Side-chain changes in a minibinder against an archaeal McjB domain protein

The target, an archaeal Microcin J25-processing protein McjB C-terminal domain-containing protein, had the sequence: MPKGDCYKANGRIVMKKMSASDAKNWILCHGVGILQTDGKPFGHAWVENGSRCIDKSNDQDINLPKKLYYQLGNFPVKGYKIYKYTPEQTGLAMVRNKHWGPWDLKPPR

The starting design, a minibinder of 80 residues, had the sequence: VSVFKRKPGKTPAARREFHREWREENPEAAAVLADPDPDEWIEFLMDVAEEKGLEEAEKLYRLMVRFRRQVAAEEAEAAQ

The predicted pose of the binder on its target:
């Protein structure tokens, strides 16, 4: 799957949690990391659940401690904020923007 | 999708009655509510936004989320 599917894949995961008893522990993140292949910054989306990061982009099944996930993706990049959305906010942002993201993030690519 | 004229009462029973009445009055929305599939929810709400405007679609979304939470809470209590 192309890297552009990260917003949809991870956004759908978080939106599904809007009625869960632990909904408050699910956060959709949009941020900028550094690609290991070319060293260039890129926009990305992932999921946070407590101290873990989940990433289903590109048919992956990533579930790692937050510190390790951030290290592997080179998050955060200076000058770029990480934008966070609750499950309810995720669905609202999709309705409002008519696409899965990015919404507030202005990524370099 | 014109059922935002009245507010539910404050007791759990009143909220359940409001939810039941809403489902009877809004069968298409109720069908979407029954399945927490984000794609179906988004497709339906986009249609509402086209027909009735974005503000109305957002109000409906928040109401539908509230109803799903009510269902989840009732299911958790029944499992005790």
């Amino acid at each position: 799957m192309p890297k552009g599917d990260c917003y949809k894949a991870n956004g759908r995961i978080v939106m599904k949690k809007m009625s869960a008893s632990d909904a408050k522990n699910w956060i959709l993140c949009h941020g900028v990391g550094i690609l290991q292949t070319d060293g260039k910054p890129f926009g990305h989306a992932w999921v946070e659940n407590g101290s873990r990061c989940i990433d289903k982009s590109n048919d992956q099944d990533i579930n790692l401690p937050k510190k390790l996930y951030y290290q592997l993706g080179n998050f955060p990049v200076k000058g770029y904020k990480i934008y966070k959305y609750t499950p309810e906010q995720t669905g609202l942002a999709m309705v409002r923007n008519k696409h899965w993201g990015p919404w507030d993030l202005k990524p370099p690519r | 999708v014109s059922v935002f004229k009245r507010k539910p009462g404050k007791t759990p029973a009143a909220r359940r009655e409001f939810h039941r009445e809403w489902r009877e009055e809004n069968p298409e929305a109720a069908a979407v509510l029954a399945d927490p599939d984000p794609d179906e929810w988004i497709e339906f709400l986009m249609d509402v936004a086209e027909e009735k405007g974005l503000e109305e679609a957002e109000k409906l979304y928040r109401l539908m989320v509230r109803f799903r939470r009510q269902v989840a809470a009732e299911e958790a209590e029944a499992a005790q």

The site lay mainly on two helical stretches of the target and their adjoining loops, one running from R12 to S19 and the other from E88 to K98. It combined the nonpolar side chains of M15, M18, L92, M94 and V95 with charged residues such as R12, E88 and R96. The binder met this surface with its third helix (P38 to M46) and its fourth (L54 to R69). All structures and effects described here came from comparing computed models of the complex, and none was measured. Each design was made from, and compared with, the best one so far, called the working design.

(1) The first design changed V to F at position 65, in the binder's fourth helix, where valine only grazed the target's M18 and E88. The interaction with the target was predicted to suffer, and the change was dropped. The phenylalanine lay against target M18, P87 and E88, but binder M46 lost touch with target V95 and binder R69 with target S19. The ring may have gained its contacts at the expense of the fit elsewhere in this design.

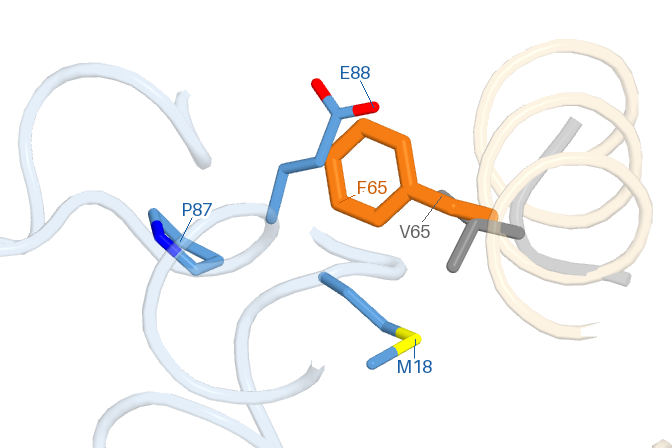
V to F at position 65 beside target M18, P87 and E88, with the old side chain in gray, the new one in orange and the target's residues in blue. Only one of the repeated predictions is pictured each time, with dashes for its possible hydrogen bonds; a bond that most other predictions lack is treated as absent in the text.

(2) Further up the same helix, A was changed to L at position 57, where alanine lightly touched the target's V95. If this change were made, binding would probably be severely compromised, so the starting design was retained. Leucine packed against V95, while binder M46 and L54 both lost their contact with it. The larger side chain seems to have crowded a patch that its neighbours already covered.

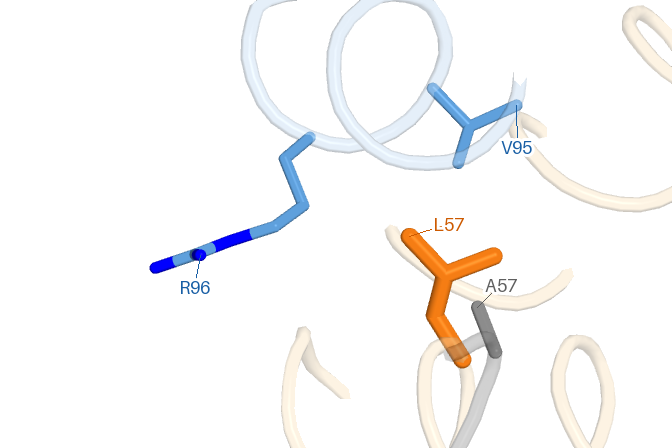
A to L at position 57, with target V95 and R96.

(3) This design changed L to I at position 54 of the fourth helix, where leucine rested on the target's V95 and R96. Owing to this change, the modelled complex weakened greatly, and leucine was kept. No reliable binding arrangement emerged, so there were no new contacts to interpret. Isoleucine branches closer to the backbone than leucine and may have suited this helical position poorly, despite being equally large and nonpolar.

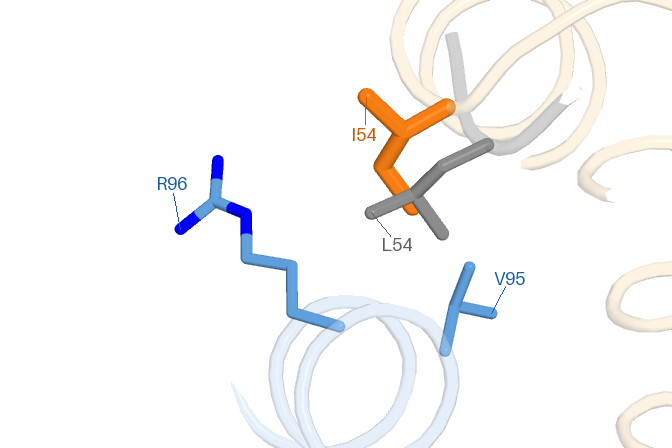
L to I at position 54, with target V95 and R96.

(4) Y was changed to M at position 61. This tyrosine sat at the centre of the interface, packing against the target's M18, E88, G91 and L92 and forming a hydrogen bond to the backbone of E88. The variant was predicted to bind far more loosely than the working design and was set aside. Again the model could not place the binder with confidence. Methionine has neither a flat ring to lay over a glycine nor a hydroxyl to offer the backbone, and either loss could have mattered.

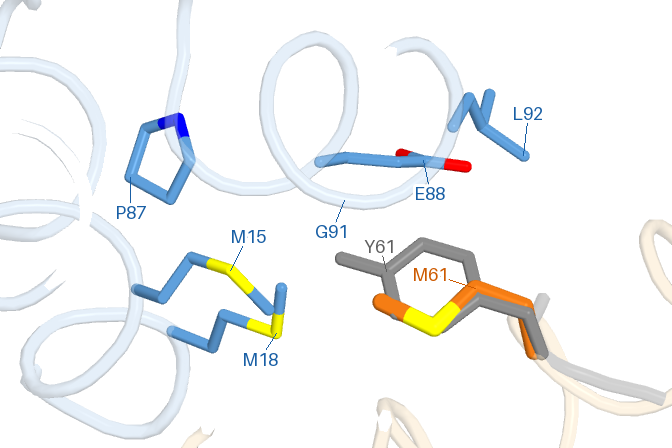
Y to M at position 61, with target M15, M18, P87, E88, G91 and L92.

(5) Three changes were made in the fourth helix: Y to W at position 61, R to L at position 62 and A to H at position 72. Beside the central tyrosine, binder R62 had touched target L92 and lain near the like charge of R96, while binder A72 had brushed target S19. The predicted interaction suffered, and none of the changes was kept. Tryptophan retained the hydrogen bond to E88 and reached target M15, leucine packed against E88 and L92, and histidine rested on S19. These reasonable contacts did not explain the decline, nor could it be assigned to one change.

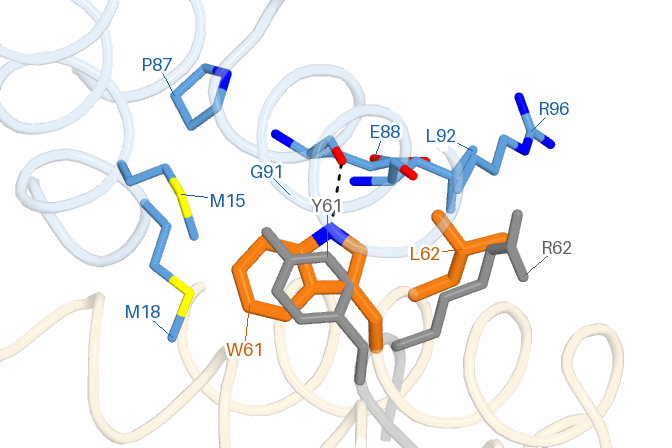
Y to W at position 61 and R to L at position 62, with target M15, M18, E88, G91, L92 and R96.

(6) Here Y to W at position 61 was combined with R to K at position 62 and P to V at position 36, a loop residue that just reached the target's K16. With these changes, binding would probably be badly compromised, and the working design stood. Tryptophan reproduced the tyrosine's contacts, but lysine only skimmed target E88 and L92, and valine made no lasting contact. Binder P38 moved from target M15 and K16 toward M18. Removing the rigid proline may have unsettled the start of the third helix, although its effect was not isolated.

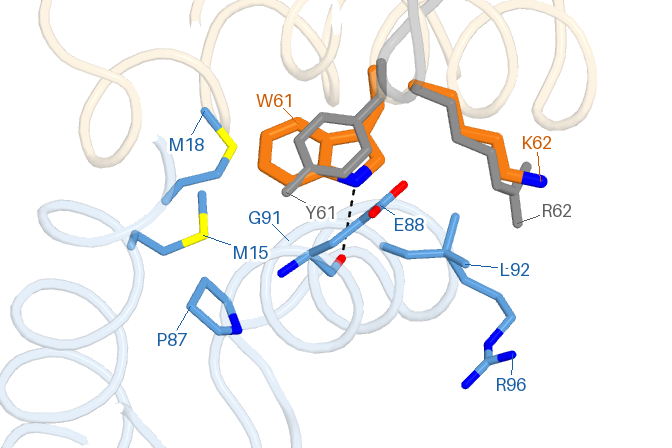
Y to W at position 61 and R to K at position 62, with target M18, E88, G91, L92 and R96.

(7) In the third helix, M was changed to W at position 46, where methionine lay against the target's V95 and K98. Owing to this change, the complex was predicted to strengthen, and the variant became the working design. Tryptophan formed a hydrogen bond to the backbone of target M94 and packed against K98, H99 and W100, while binder D37 and D39 gained salt bridges to target R12 and K8, respectively. The indole probably suited this loop because it combined a broad nonpolar face with a hydrogen-bond donor.

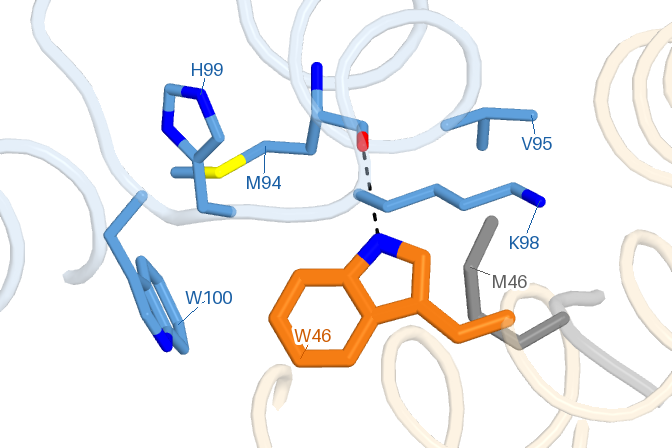
M to W at position 46, with target M94, V95, K98, H99 and W100.

(8) Two neighbours in the fourth helix were changed, R to Y at position 68 and R to M at position 69. The former had made glancing contact with target M18 and S19, and the latter a salt bridge with E88. The binder was expected to be much looser than the working design, so both arginines stayed. Tyrosine formed a hydrogen bond to S19, but methionine found no stable partner, and binder I42 and W46 lost contact with target W100. Giving up positive charge near E88 was one plausible cause.

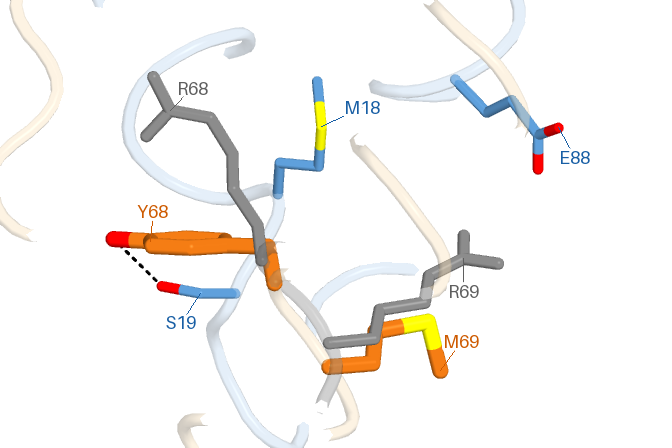
R to Y at position 68 and R to M at position 69, with target M18, S19 and E88.

(9) W was changed to S at position 46, replacing the residue that bonded to the backbone of target M94 and covered K98 to W100. The predicted interaction suffered heavily, and tryptophan was retained. Serine scarcely reached V95 and K98, and the salt bridge from binder D39 to target K8 disappeared. Serine can also donate a hydrogen bond, but it was apparently too short to reach the backbone or cover the loop.

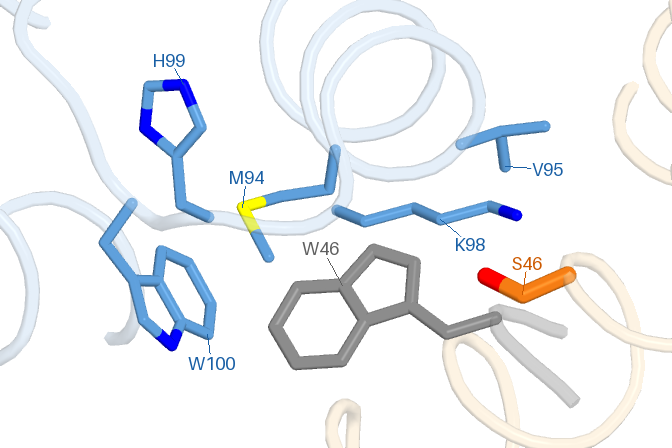
W to S at position 46, with target M94, V95, K98, H99 and W100.

(10) L was changed to V at position 63, a residue of the fourth helix with no persistent contact with the target. If this change were made, binding would probably be compromised, and it was not adopted. Valine made no contact either, yet binder W41 lost target M15, binder M64 lost target M18, and binder Y61 lost a hydrogen bond to the backbone of target L92. The effect was presumably indirect, since valine favours helices less than leucine and could have altered the binder's own packing.

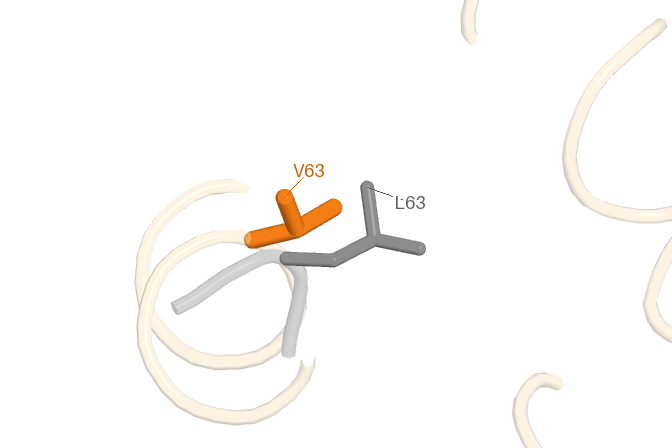
L to V at position 63, with no target residue near enough to be drawn.

(11) This design changed A to I at position 57, where alanine still sat at the very edge of contact with target V95. The modelled complex weakened sharply as a result, and alanine was kept. No dependable placement of the binder was found. Together with the earlier leucine variant, this suggested that the position had little room for a bulky aliphatic side chain.

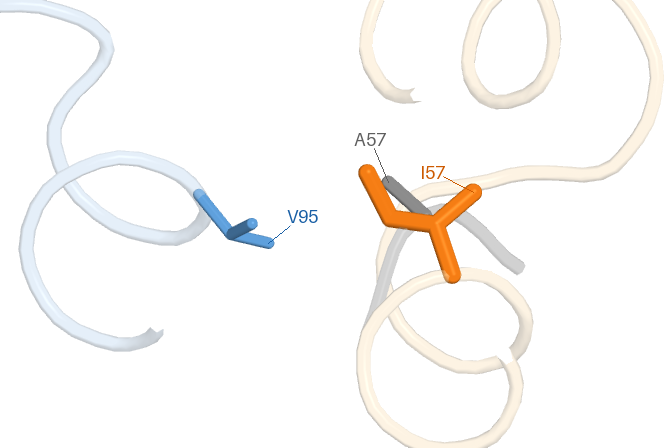
A to I at position 57, with target V95.

(12) W to L at position 46 was paired with E to I at position 58. The tryptophan had engaged target M94 and the K98 to W100 loop, and the glutamate had packed against L92 and R96, forming a salt bridge with the latter. Binding was predicted to be far looser than in the working design, which was left unchanged. Leucine reached only V95, and isoleucine kept the packing at L92 and R96 without the charge pair. Each change removed a polar interaction, so both may have contributed.

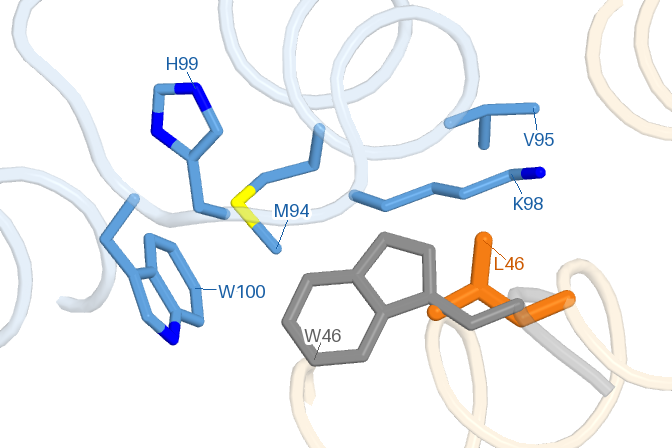
W to L at position 46, with target M94, V95, K98, H99 and W100.

(13) L was changed to S at position 54 and R to V at position 69. These residues lay far apart on the fourth helix, the leucine against target V95 and R96 and the arginine paired with E88. The interaction was predicted to suffer greatly, and both changes were discarded. Neither new side chain held a contact, and the binder adopted a different position on the target. Shortening both may have freed the helix at its two points of attachment.

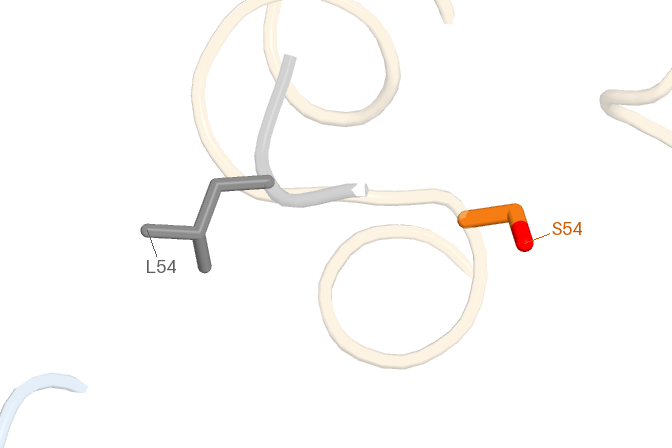
L to S at position 54, with the old binder overlaid on the new arrangement and no target residue near enough to be drawn.

(14) Y was changed to Q at position 61. In the working design, the tyrosine packed against target M18, G91, L92 and V95 and formed hydrogen bonds to the backbone of E88 and L92. With glutamine, binding would probably be severely compromised, so tyrosine remained. Glutamine kept the hydrogen bond to E88 but packed only against G91. The hydrogen bond alone thus appeared insufficient without the ring's coverage of the nonpolar surface.

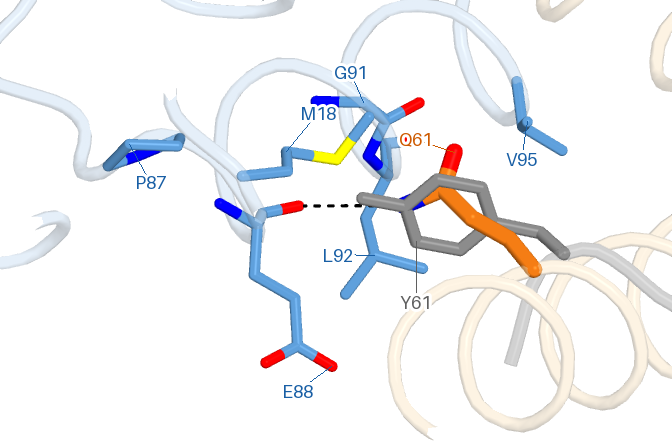
Y to Q at position 61, with target M18, P87, E88, G91, L92 and V95.

(15) This design changed F to Y at position 18, H to R at position 19 and V to F at position 65. The first two lay in the binder's first helix without steady contact with the target, whereas the valine now packed against target M18. Owing to these changes, the modelled complex strengthened, and all three entered the working design. The binder's Y18 and R19 stayed clear of the target, while F65 covered target M18, P87 and E88. Binder R68 settled onto M18, and binder R69 formed hydrogen bonds to the backbone of M18 and A20. Since F65 alone had been unfavourable in the starting design, the gain may have depended on W46, on the first-helix changes, or on both.

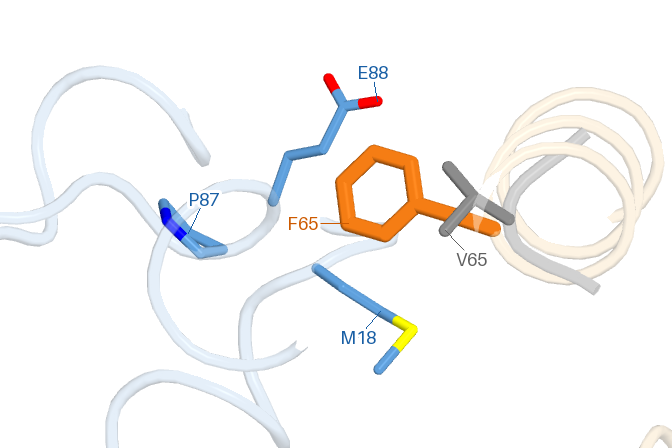
V to F at position 65, with target M18, P87 and E88.

(16) In the third helix, D was changed to Y at position 39 and I to S at position 42. The aspartate had formed salt bridges with target K8 and R12 and touched W100, and the isoleucine had packed against M94 and W100. The binder was predicted to be tighter than the working design and replaced it. Tyrosine lay against R12 and W100, and serine still touched M94 and W100. New salt bridges joined binder E40 to target R12 and binder E50 to target K98. An aromatic ring packs well against arginine and tryptophan, and the smaller serine may have made room for it, but the changes were not tested separately.

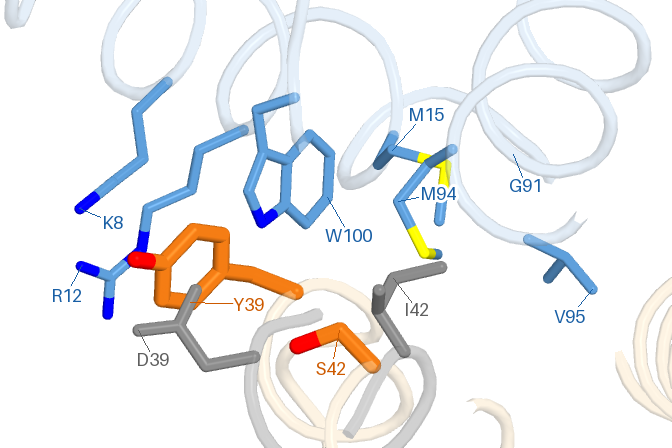
D to Y at position 39 and I to S at position 42, with target K8, R12, M15, M94 and W100.

(17) P was changed to D at position 38 and R to D at position 62. The proline had packed against target M15, K16 and M18, and the arginine by now formed a salt bridge with E88 as well as touching L92. The predicted interaction suffered, and neither change was carried forward. Binder D38 made no lasting contact, binder D62 placed a negative charge near E88, and binder Y39 lost target R12 and W100. Lost nonpolar packing and charge repulsion were both plausible causes.

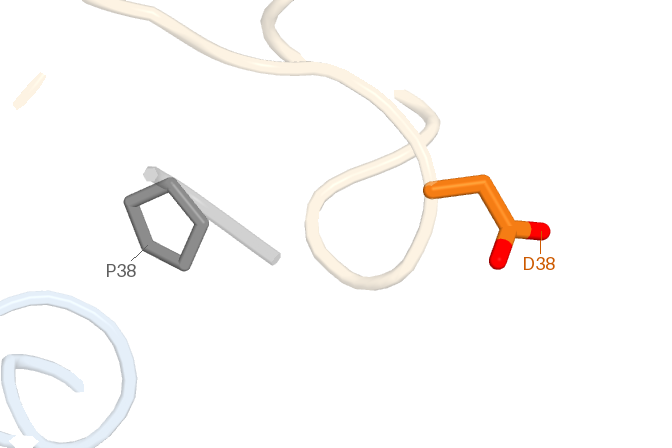
P to D at position 38, with the old binder overlaid on the new arrangement and no target residue near enough to be drawn.

(18) L to A at position 54 was combined with F to M at position 65. The leucine had rested on target R96, and the phenylalanine on M18, P87 and E88. If these changes were made, binding would probably be greatly compromised, so the working design was retained. Alanine fell short of the target, and methionine kept M18 and E88 but missed P87. Binder R69 also lost its hydrogen bond to target A20. The result agreed with a preference for leucine at position 54, though the loss of the ring could have contributed.

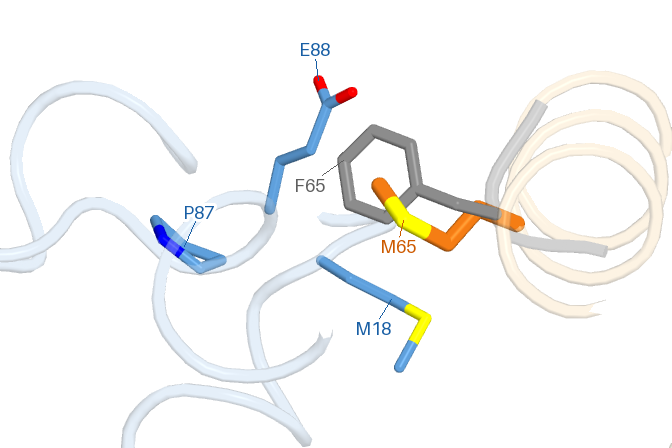
F to M at position 65, with target M18, P87 and E88.

(19) E was changed to F at position 58 and R to E at position 62. Both original residues had touched target L92, the glutamate pairing with R96 and the arginine with E88. Owing to these changes, the complex was predicted to weaken markedly, and they were rejected. Phenylalanine packed against V95 and R96, while the new glutamate lay against L92 and the like-charged E88. Packing was therefore still present, and the likelier cause was the loss of both salt bridges together with the added repulsion.

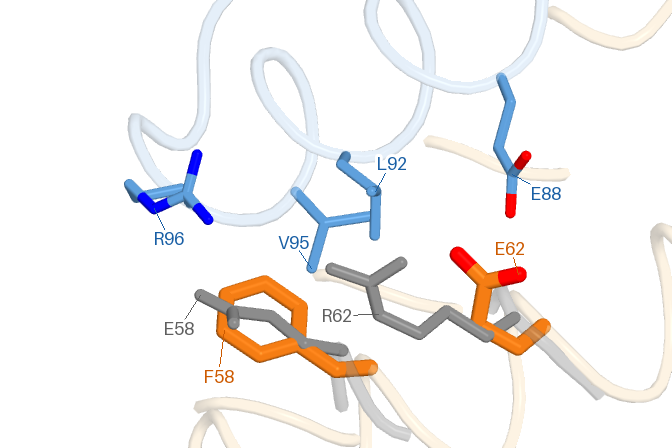
E to F at position 58 and R to E at position 62, with target E88, L92, V95 and R96.

The best design overall was the sixteenth, which carried Y18, R19, Y39, S42, W46 and F65. It had a confidently modelled interface and was predicted to bind far better than the starting design. Its sequence was: VSVFKRKPGKTPAARREYRREWREENPEAAAVLADPDPYEWSEFLWDVAEEKGLEEAEKLYRLMFRFRRQVAAEEAEAAQ

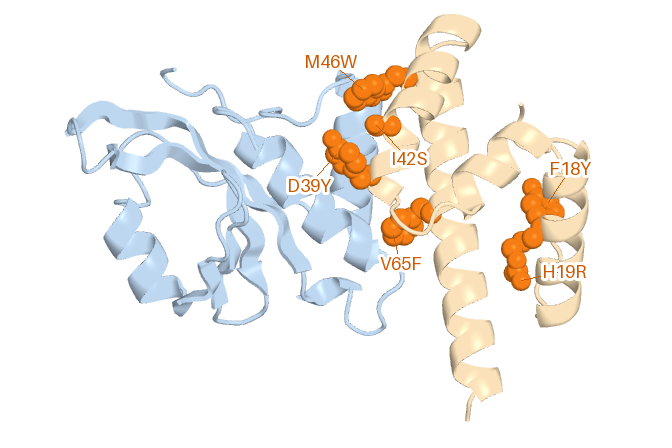
The whole final complex, with the target in pale blue, the binder in pale orange and the side chains that differ from the start as orange spheres.

Taken together, the predictions favoured a binder whose interface was carried by two aromatic residues with hydrogen-bond donors. Tyrosine at position 61 covered the target's G91, L92 and V95 while bonding to the nearby backbone, and tryptophan at position 46 covered K98 to W100 while bonding to the backbone of M94. Leucine at position 54, against target R96, and the small alanine at position 57 were each preferred to every alternative tried. Other features were supported only in combination: F65 over target M18 and P87, with Y18 and R19 in the binder's first helix; Y39 with S42 near target R12 and W100; and P38 against target M15, K16 and M18.

Around this core, the predictions favoured complementary charge, with binder E58 facing target R96, binder R62 facing target E88, and acidic residues near target R12 and K98. They also favoured keeping arginine at position 69, within reach of the backbone of target M18 and A20. They disfavoured smaller side chains at positions 46 and 61, bulk at position 57, acidic residues at position 62, and the replacement of helical leucines by β-branched residues, even at position 63, which did not touch the target.